Student: The target is a DUF1653 domain-containing protein from Bacillaceae.

Target sequence: MEGRIIVKRGEFYKHFKGNTYQVMGLALDSESKEVMVIYKSFKDEITWVRPYSEFTDVHPEHNVKRFKKVEVTE

Starting nanobody, numbered sequentially: QVQLQESGGGLVQAGGSLRLSCAASGRTSSIYIMGWFRQAPGKEREFVAAILLDEDLSYDADSVKGRFAISRDNAKNTVYLQMNSLKPEDTAVYYCAAALSVGPLPRLGQYNYWGQGTQVTVSS

Here is the predicted structure of the unmutated complex.
């Protein structure tokens, strides 16, 4: 139930809607100092940011993991 | 549960250095963040520095920026606070804290467990 989820730079995650992203790193929100995950889309190369707590959560409306770690091979 | 034990406090001259240690024991695999806070007499407990244990992400309060550095030893679940260029204003009880979830690093309510504190006294 409470397994600790660790998000590291370079790891790949699949969003529950199907898109795959690479974690580019972590950052702090400049006002709140909340930990943010920076991740980049394979599909369109757009870089996104989301709170760590939200990146690692169970989606409140869909009741599935928002992101699942995946392995990407060449 | 988690227990935290600080060490390394003491009396030091202004301009000097100290290294504080905090050893975590118990269910340490659940800890995401460890940090340091301090409290001088008559003042509220204030944030000093914190680190996300499994990443190299840390944050220091403006009042100690460039002088204090937080670091960790993952093998022992121990964090350190290197304090350089100490000033009389740094005199306080220093508390180690641990958080079981990831959230805002300087927020006092983010932290679930606290040590008993170690006194740092900086003489002029």
């Amino acid at each position: 139930m409470e397994g600790r989820i660790i998000v590291k730079r370079g790891e790949f995650y699949k969003h529950f809607k199907g898109n795959t992203y690479q974690v580019m790193g972590l950052a702090l929100d400049s006002e709140s100092k909340e930990v943010m995950v920076i991740y980049k889309s394979f599909k369109d190369e757009i870089t996104w940011v989301r709170p760590y707590s939200e990146f690692t959560d169970v989606h409140p409306e869909h009741n599935v993991k928002r992101f699942k770690k995946v392995e990407v091979t060449e | 549960q988690v227990q935290l034990q600080e060490s390394g406090g003491g009396l030091v001259q202004a301009g000097g250095s100290l290294r504080l240690s905090c050893a975590a024991s118990g269910r340490t695999s659940s800890i995401y963040i460890m940090g340091w806070f301090r409290q001088a007499p008559g003042k509220e407990r204030e944030f000093v520095a914190a680190i996300l244990l499994d990443e190299d992400l840390s944050y220091d309060a403006d009042s100690v920026k460039g002088r204090f550095a937080i670091s960790r030893d993952n093998a022992k679940n121990t964090v350190y606070l290197q304090m350089n260029s100490l000033k009389p204003e740094d005199t306080a009880v220093y508390y180690c804290a641990a958080a079981l979830s990831v959230g805002p690093l300087p927020r006092l309510g983010q932290y679930n467990y606290w040590g008993q504190g170690t006194q740092v006294t900086v003489s002029s």

Tutor: All structures and binding effects here are computer predictions, not laboratory measurements.

Student: What comes of giving the binder threonine in place of Leu57 and arginine in place of Pro104?

Tutor: This variant is far inferior to the start by the score, and has no reliable pose. Originally, Leu57 in CDR2 rests against target Leu28, and Pro104 in CDR3 against target Glu34. Either mutation could be responsible.

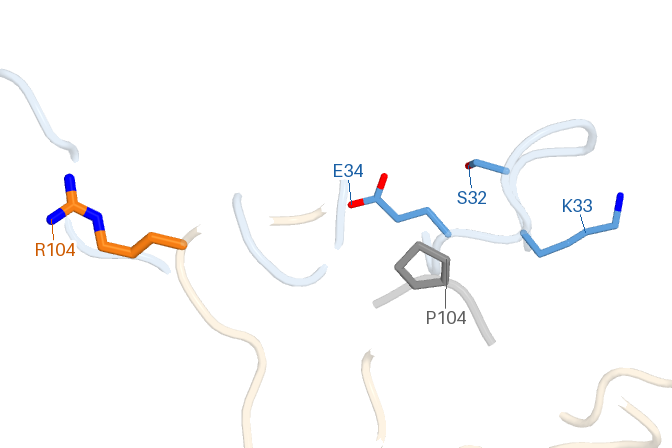
Arginine in place of Pro104, overlaid on the earlier pose near Ser32, Lys33 and Glu34, with old side chains gray, new ones orange and target residues blue. These views use one predicted model apiece and draw its polar contacts as dashes; only those that persist from model to model count as bonds in the text.

Student: And isoleucine in place of Tyr32, with lysine in place of Pro104?

Tutor: Far inferior by the score, again without a dependable pose. Tyr32 in CDR1 lies against target Arg4 and hydrogen-bonds to the backbone of target Ile5. Isoleucine's side chain cannot make that bond, which may matter.

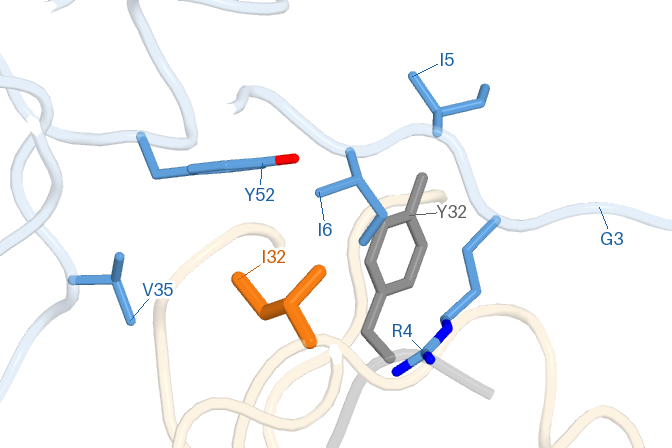
Isoleucine in place of Tyr32, near target Arg4, Ile5 and Ile6.

Student: What about serine in place of Glu55 and threonine in place of Ser58?

Tutor: The score is about level, so the start remains the current lead. Glu55's contact with target Leu26 dwindles with serine, while either residue at 58 only grazes target Leu28. Neither CDR2 side chain seems essential.

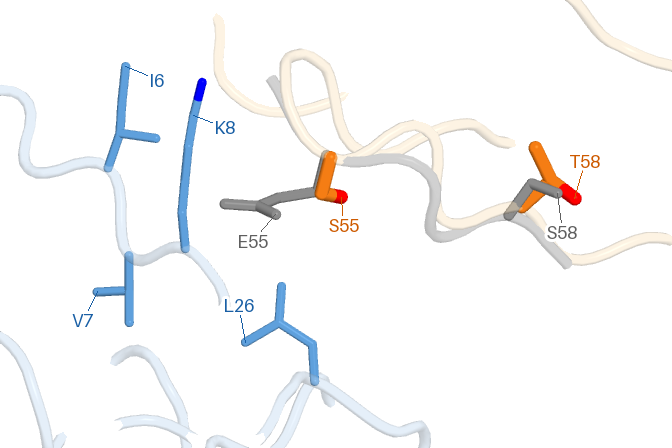
Serine in place of Glu55 and threonine in place of Ser58, with target Ile6, Lys8 and Leu26.

Student: Histidine in place of Ile31, with lysine in place of Pro104?

Tutor: That is inferior by the score. Lys104 keeps the contact with target Glu34, and His31 meets target Ile6. However, binder positions 29 and 31 lose their backbone hydrogen bonds to target Arg4, and Tyr32 loses its hold. CDR1's loosening may outweigh the gains elsewhere.

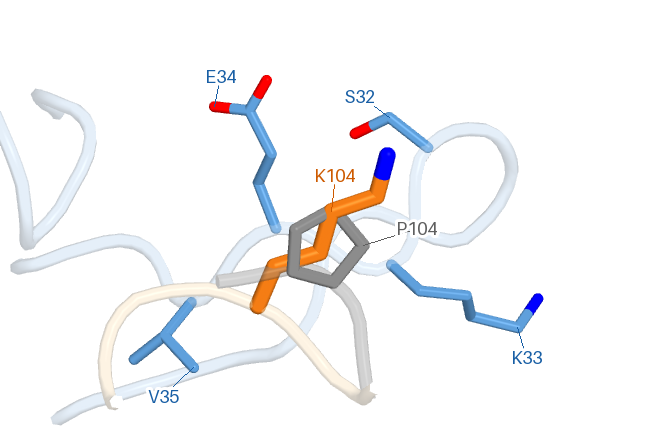
Lysine in place of Pro104, near target Ser32, Glu34 and Val35.

Student: How about tyrosine in place of Asp54 and leucine in place of Gly103?

Tutor: By the score, it is inferior. Tyr54 retains Asp54's contact with target Ile6, but gives up a salt bridge to target Arg4 and a backbone hydrogen bond to target Lys8. Leu103, like glycine, only brushes the target, so there seems little compensation.

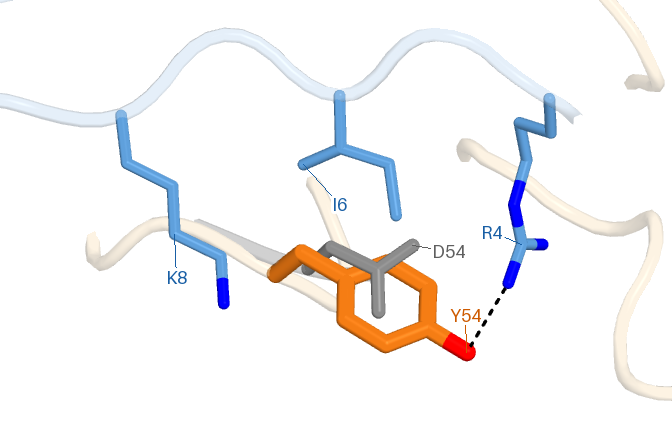
Tyrosine in place of Asp54, near target Arg4, Ile6 and Lys8.

Student: And phenylalanine in place of Asp54, with aspartate in place of Glu55?

Tutor: This variant is superior by the score and becomes the current lead. Phe54 also gives up those polar contacts, but nestles against target Ile6, Leu26 and Tyr52. Asp55 stays against target Leu26, and the binder's Leu52 and Leu57 gain target Val35 and Ala27, respectively. Covering this hydrophobic patch plausibly helps, though neither mutation is tested alone.

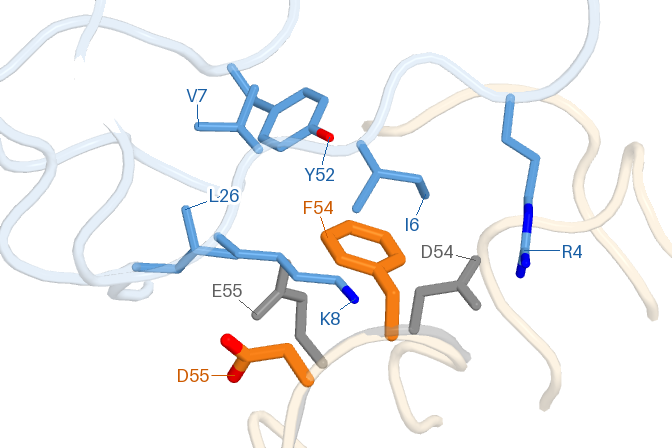
Phenylalanine in place of Asp54 and aspartate in place of Glu55, by target Ile6, Leu26 and Tyr52.

Student: What does leucine in place of Phe54 do?

Tutor: It is far inferior to the current lead by the score. Leucine reaches target Ile6 and Tyr52 but misses Leu26. This lone mutation suggests that the patch needs the ring's breadth as well as hydrophobicity.

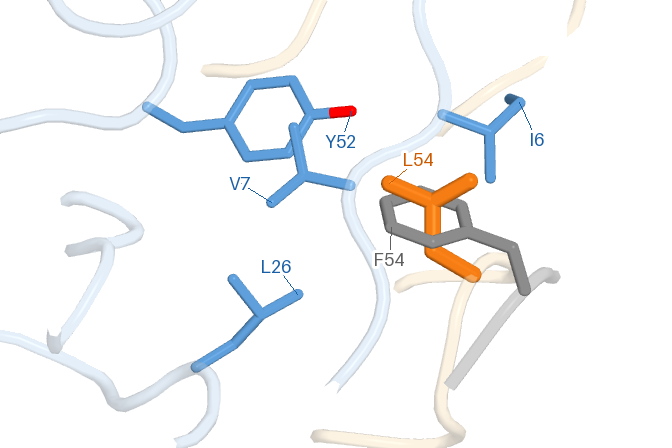
Leucine in place of Phe54, near target Ile6, Leu26 and Tyr52.

Student: Histidine in place of Tyr32 and arginine in place of Tyr59?

Tutor: The result is far inferior by the score, with no trustworthy pose. In the current lead, Tyr32 lies along target Arg4 and Ile5, and Tyr59 against target Leu28 and Lys33. Arginine might be repelled by that lysine, but the mutations cannot be separated.

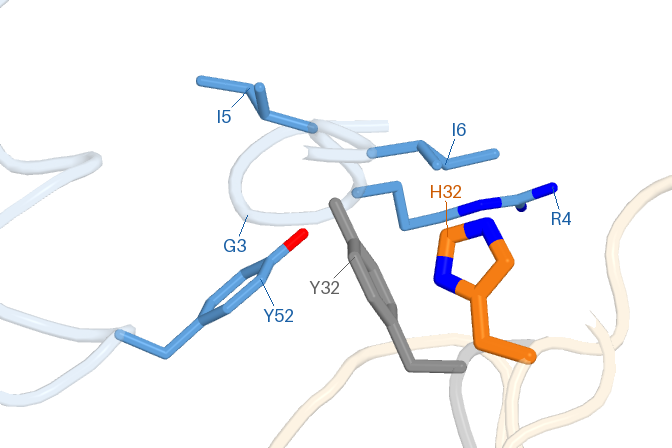
Histidine in place of Tyr32, near target Arg4, Ile5 and Ile6.

Student: What about lysine in place of Pro104 alone?

Tutor: Superior by the score, and now the current lead. Lys104 keeps target Glu34 and adds Ser32, while binder Gly103 gains a backbone hydrogen bond with target Val35. Removing proline may let the loop settle, and a positive charge suits the nearby glutamate. Its earlier showings may reflect the accompanying mutations or the different background.

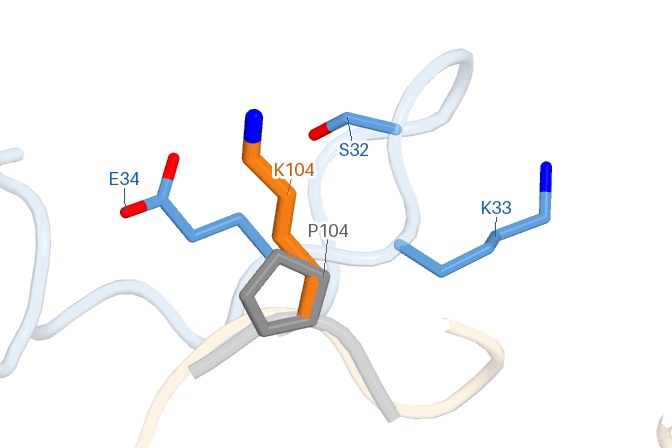
Lysine in place of Pro104, beside target Ser32, Lys33 and Glu34.

Student: Aspartate in place of Gly103, with valine in place of Leu105?

Tutor: That variant is far inferior by the score, and its placement is uncertain. Gly103 and Leu105 pair through their backbones with target Val35 and Lys33, and Leu105's side chain covers target Leu28 and Val35. Valine may be too short, and aspartate may also interfere.

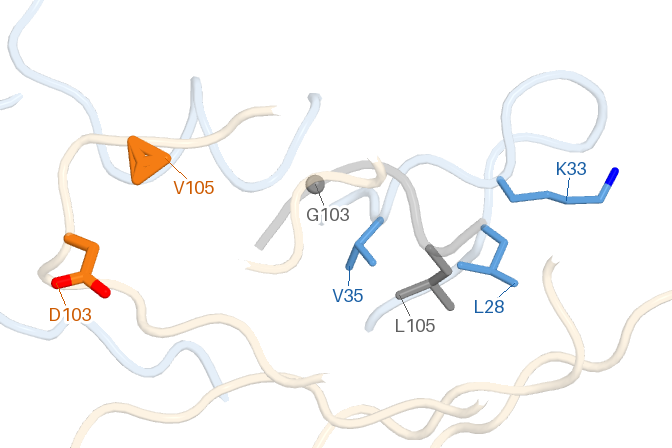
Valine in place of Leu105 and aspartate in place of Gly103, overlaid on the earlier pose near target Leu28, Lys33 and Val35.

Student: And tyrosine in place of Asp55, with aspartate in place of Gly103?

Tutor: Inferior by the score. Tyr55 keeps target Leu26, adding a hydrogen bond to its backbone and contact with target Gly25. Asp103 preserves the backbone pairing but brings negative charge close to target Glu34, a plausible penalty.

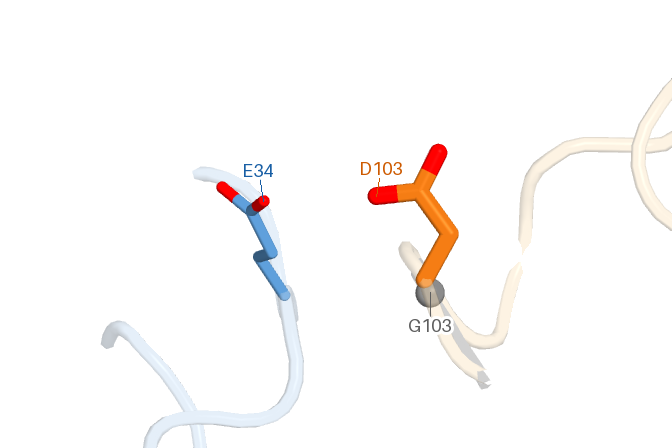
Aspartate in place of Gly103, near target Glu34.

Student: Phenylalanine in place of Leu52 and glycine in place of Leu57?

Tutor: By the score this is far inferior, and no convincing pose emerges. Binder Leu57 spans target Leu26, Ala27, Leu28 and Val35, and Leu52 also touches that valine. Glycine removes this hydrophobic cover, while phenylalanine may crowd the site.

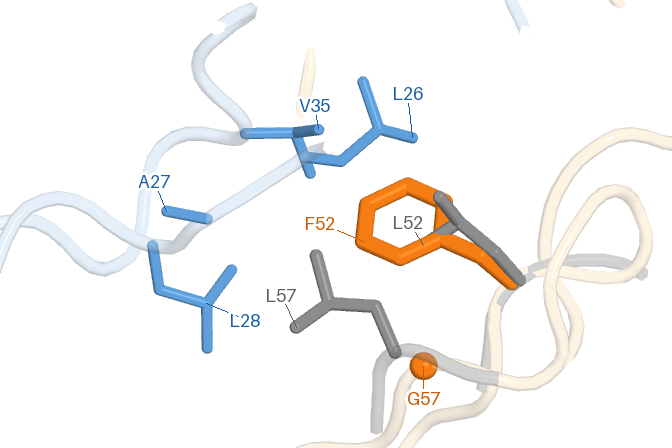
Glycine in place of Leu57 and phenylalanine in place of Leu52, overlaid on the earlier pose near target Leu26, Leu28 and Val35.

Student: How do valine in place of Ser58 and isoleucine in place of Leu105 fare?

Tutor: Together they are inferior by the score. Position 58 loses its faint touch on target Leu28, while Ile105 keeps leucine's contacts. The contacts do not explain the drop.

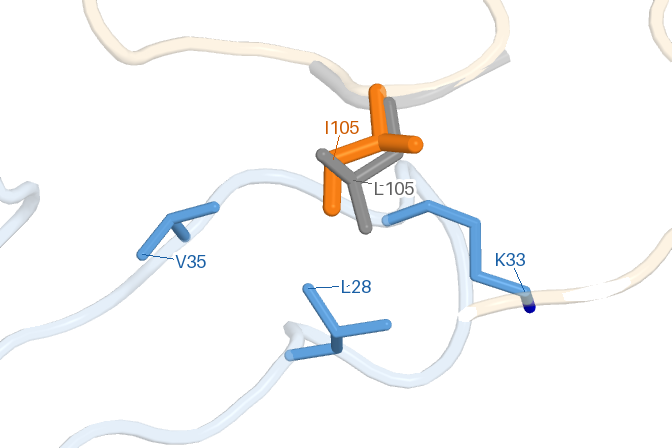
Isoleucine in place of Leu105, near target Leu28, Lys33 and Val35.

Student: Serine in place of Gly103 and asparagine in place of Lys104?

Tutor: The pair is inferior by the score. Ser103 maintains the backbone bond with target Val35. Asn104 hydrogen-bonds to the backbone of target Ser32 but leaves Glu34, perhaps missing lysine's reach and charge.

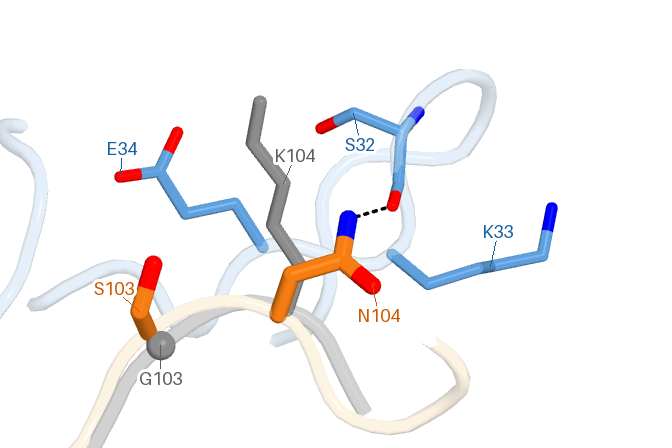
Asparagine in place of Lys104 and serine in place of Gly103, by target Ser32 and Glu34.

Student: What about lysine in place of Tyr32 and threonine in place of Tyr59?

Tutor: This one is superior by the score and takes over as the current lead. Lys32 hydrogen-bonds to the backbone of target Arg4 instead of Ile5, still touching Arg4 and Ile6. Thr59 keeps target Leu28 but releases Lys33, and Lys104 leaves target Ser32. Meanwhile, binder Leu100 gains target Arg4, and Ser101 gains Gly3 and Arg4. A flexible lysine may let CDR3 approach, though the credit cannot be divided.

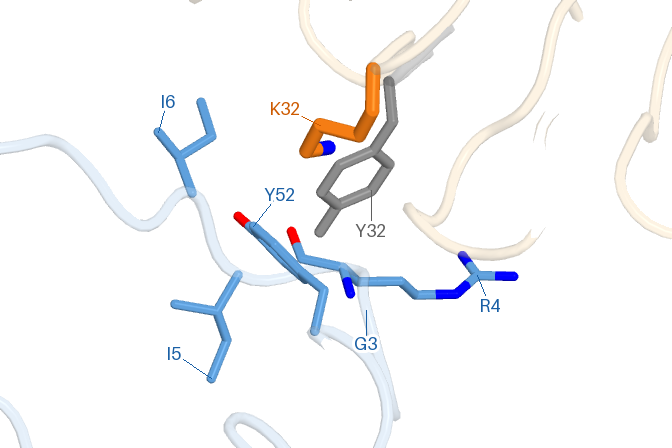
Lysine in place of Tyr32, near target Gly3, Arg4 and Ile6.

Student: And threonine in place of Leu105?

Tutor: It is far inferior by the score. Thr105 still hydrogen-bonds to target Lys33's backbone, but no longer covers target Leu28 and Val35. Binder Leu57 also loses target Val35, and Ser101 loses target Arg4. A small polar residue seems a poor match for this hydrophobic surface.

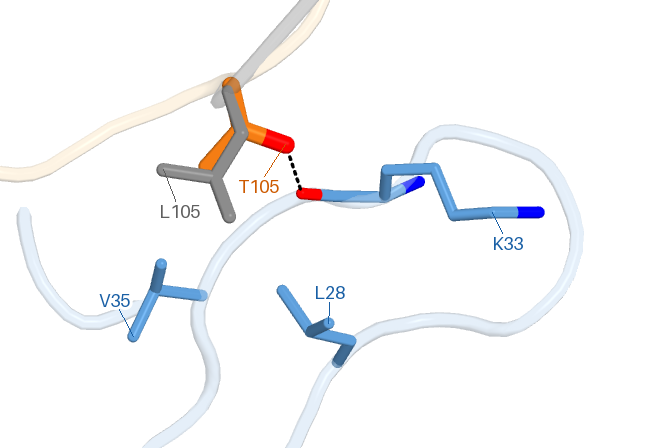
Threonine in place of Leu105, near target Leu28, Lys33 and Val35.

Student: Isoleucine in place of Asp55 and leucine in place of Val102?

Tutor: Far inferior by the score. Ile55 still meets target Leu26. Leu102 retains target Val35 and Tyr52 but loses valine's backbone bond with target Gly3. Binder Lys32, Phe54 and Leu57 each shed a contact too, suggesting that the added bulk displaces the loops.

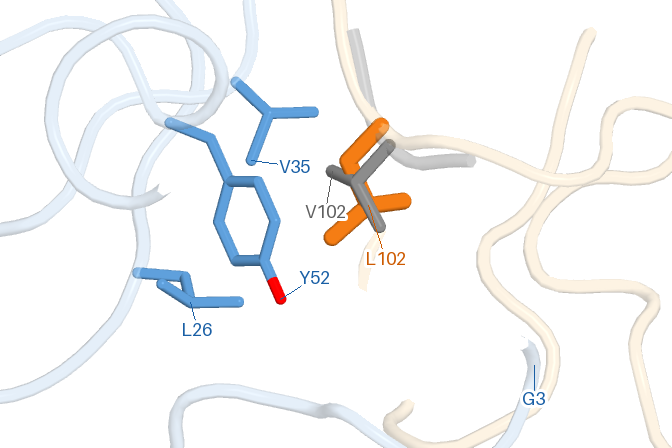
Leucine in place of Val102, among target Gly3, Val35 and Tyr52.

Student: Leucine in place of Phe54, with phenylalanine in place of Ser101?

Tutor: By the score, that is far inferior. Leu54 misses target Ile6 this time, and Phe101 keeps target Gly3 but loses Arg4. Contacts from binder Lys32, Leu57 and Thr59 also disappear. Leucine at 54 is already costly alone, so Phe101's share is unclear.

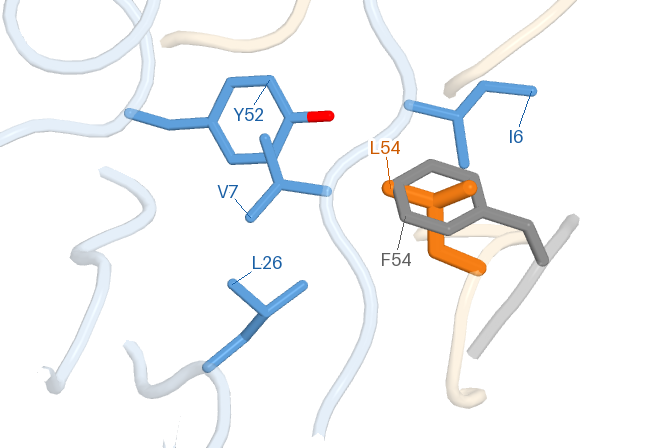
Leucine in place of Phe54, beside target Ile6, Leu26 and Tyr52.

Student: Which design is best overall?

Tutor: The one carrying Lys32, Phe54, Asp55, Thr59 and Lys104. It is far superior to the start by the score, with a confidently predicted interface.

Its sequence: QVQLQESGGGLVQAGGSLRLSCAASGRTSSIKIMGWFRQAPGKEREFVAAILLFDDLSTDADSVKGRFAISRDNAKNTVYLQMNSLKPEDTAVYYCAAALSVGKLPRLGQYNYWGQGTQVTVSS

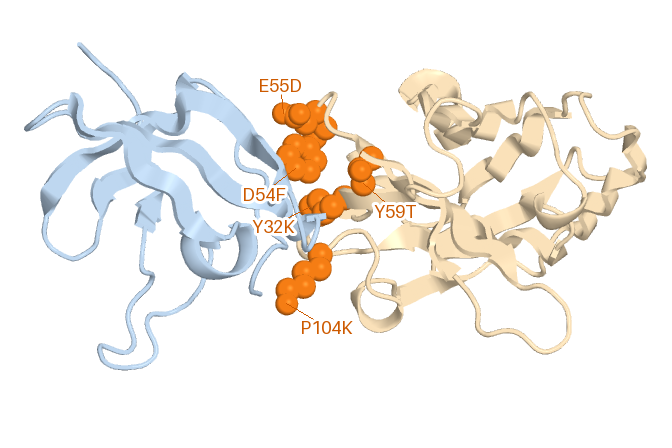
The final complex, with the target pale blue, the binder pale orange and side chains that differ from the start as orange spheres.

Student: What does this target want from a binder?

Tutor: The predictions favor hydrophobic cover: phenylalanine at 54 over target Ile6, Leu26 and Tyr52, leucines at 57 and 105 over target Leu28 and Val35, and valine at 102 against target Val35 and Tyr52. They also favor CDR3 backbone pairing with target Gly3, Lys33 and Val35, glycine at 103, and lysine at 104 beside target Glu34. Lysine at 32, bonded to target Arg4's backbone, is favored together with threonine at 59.

The clearest things to avoid are leucine at 54 and threonine at 105. Paired mutations also caution, less firmly, against shrinking Leu57, enlarging Val102 or putting negative charge near target Glu34.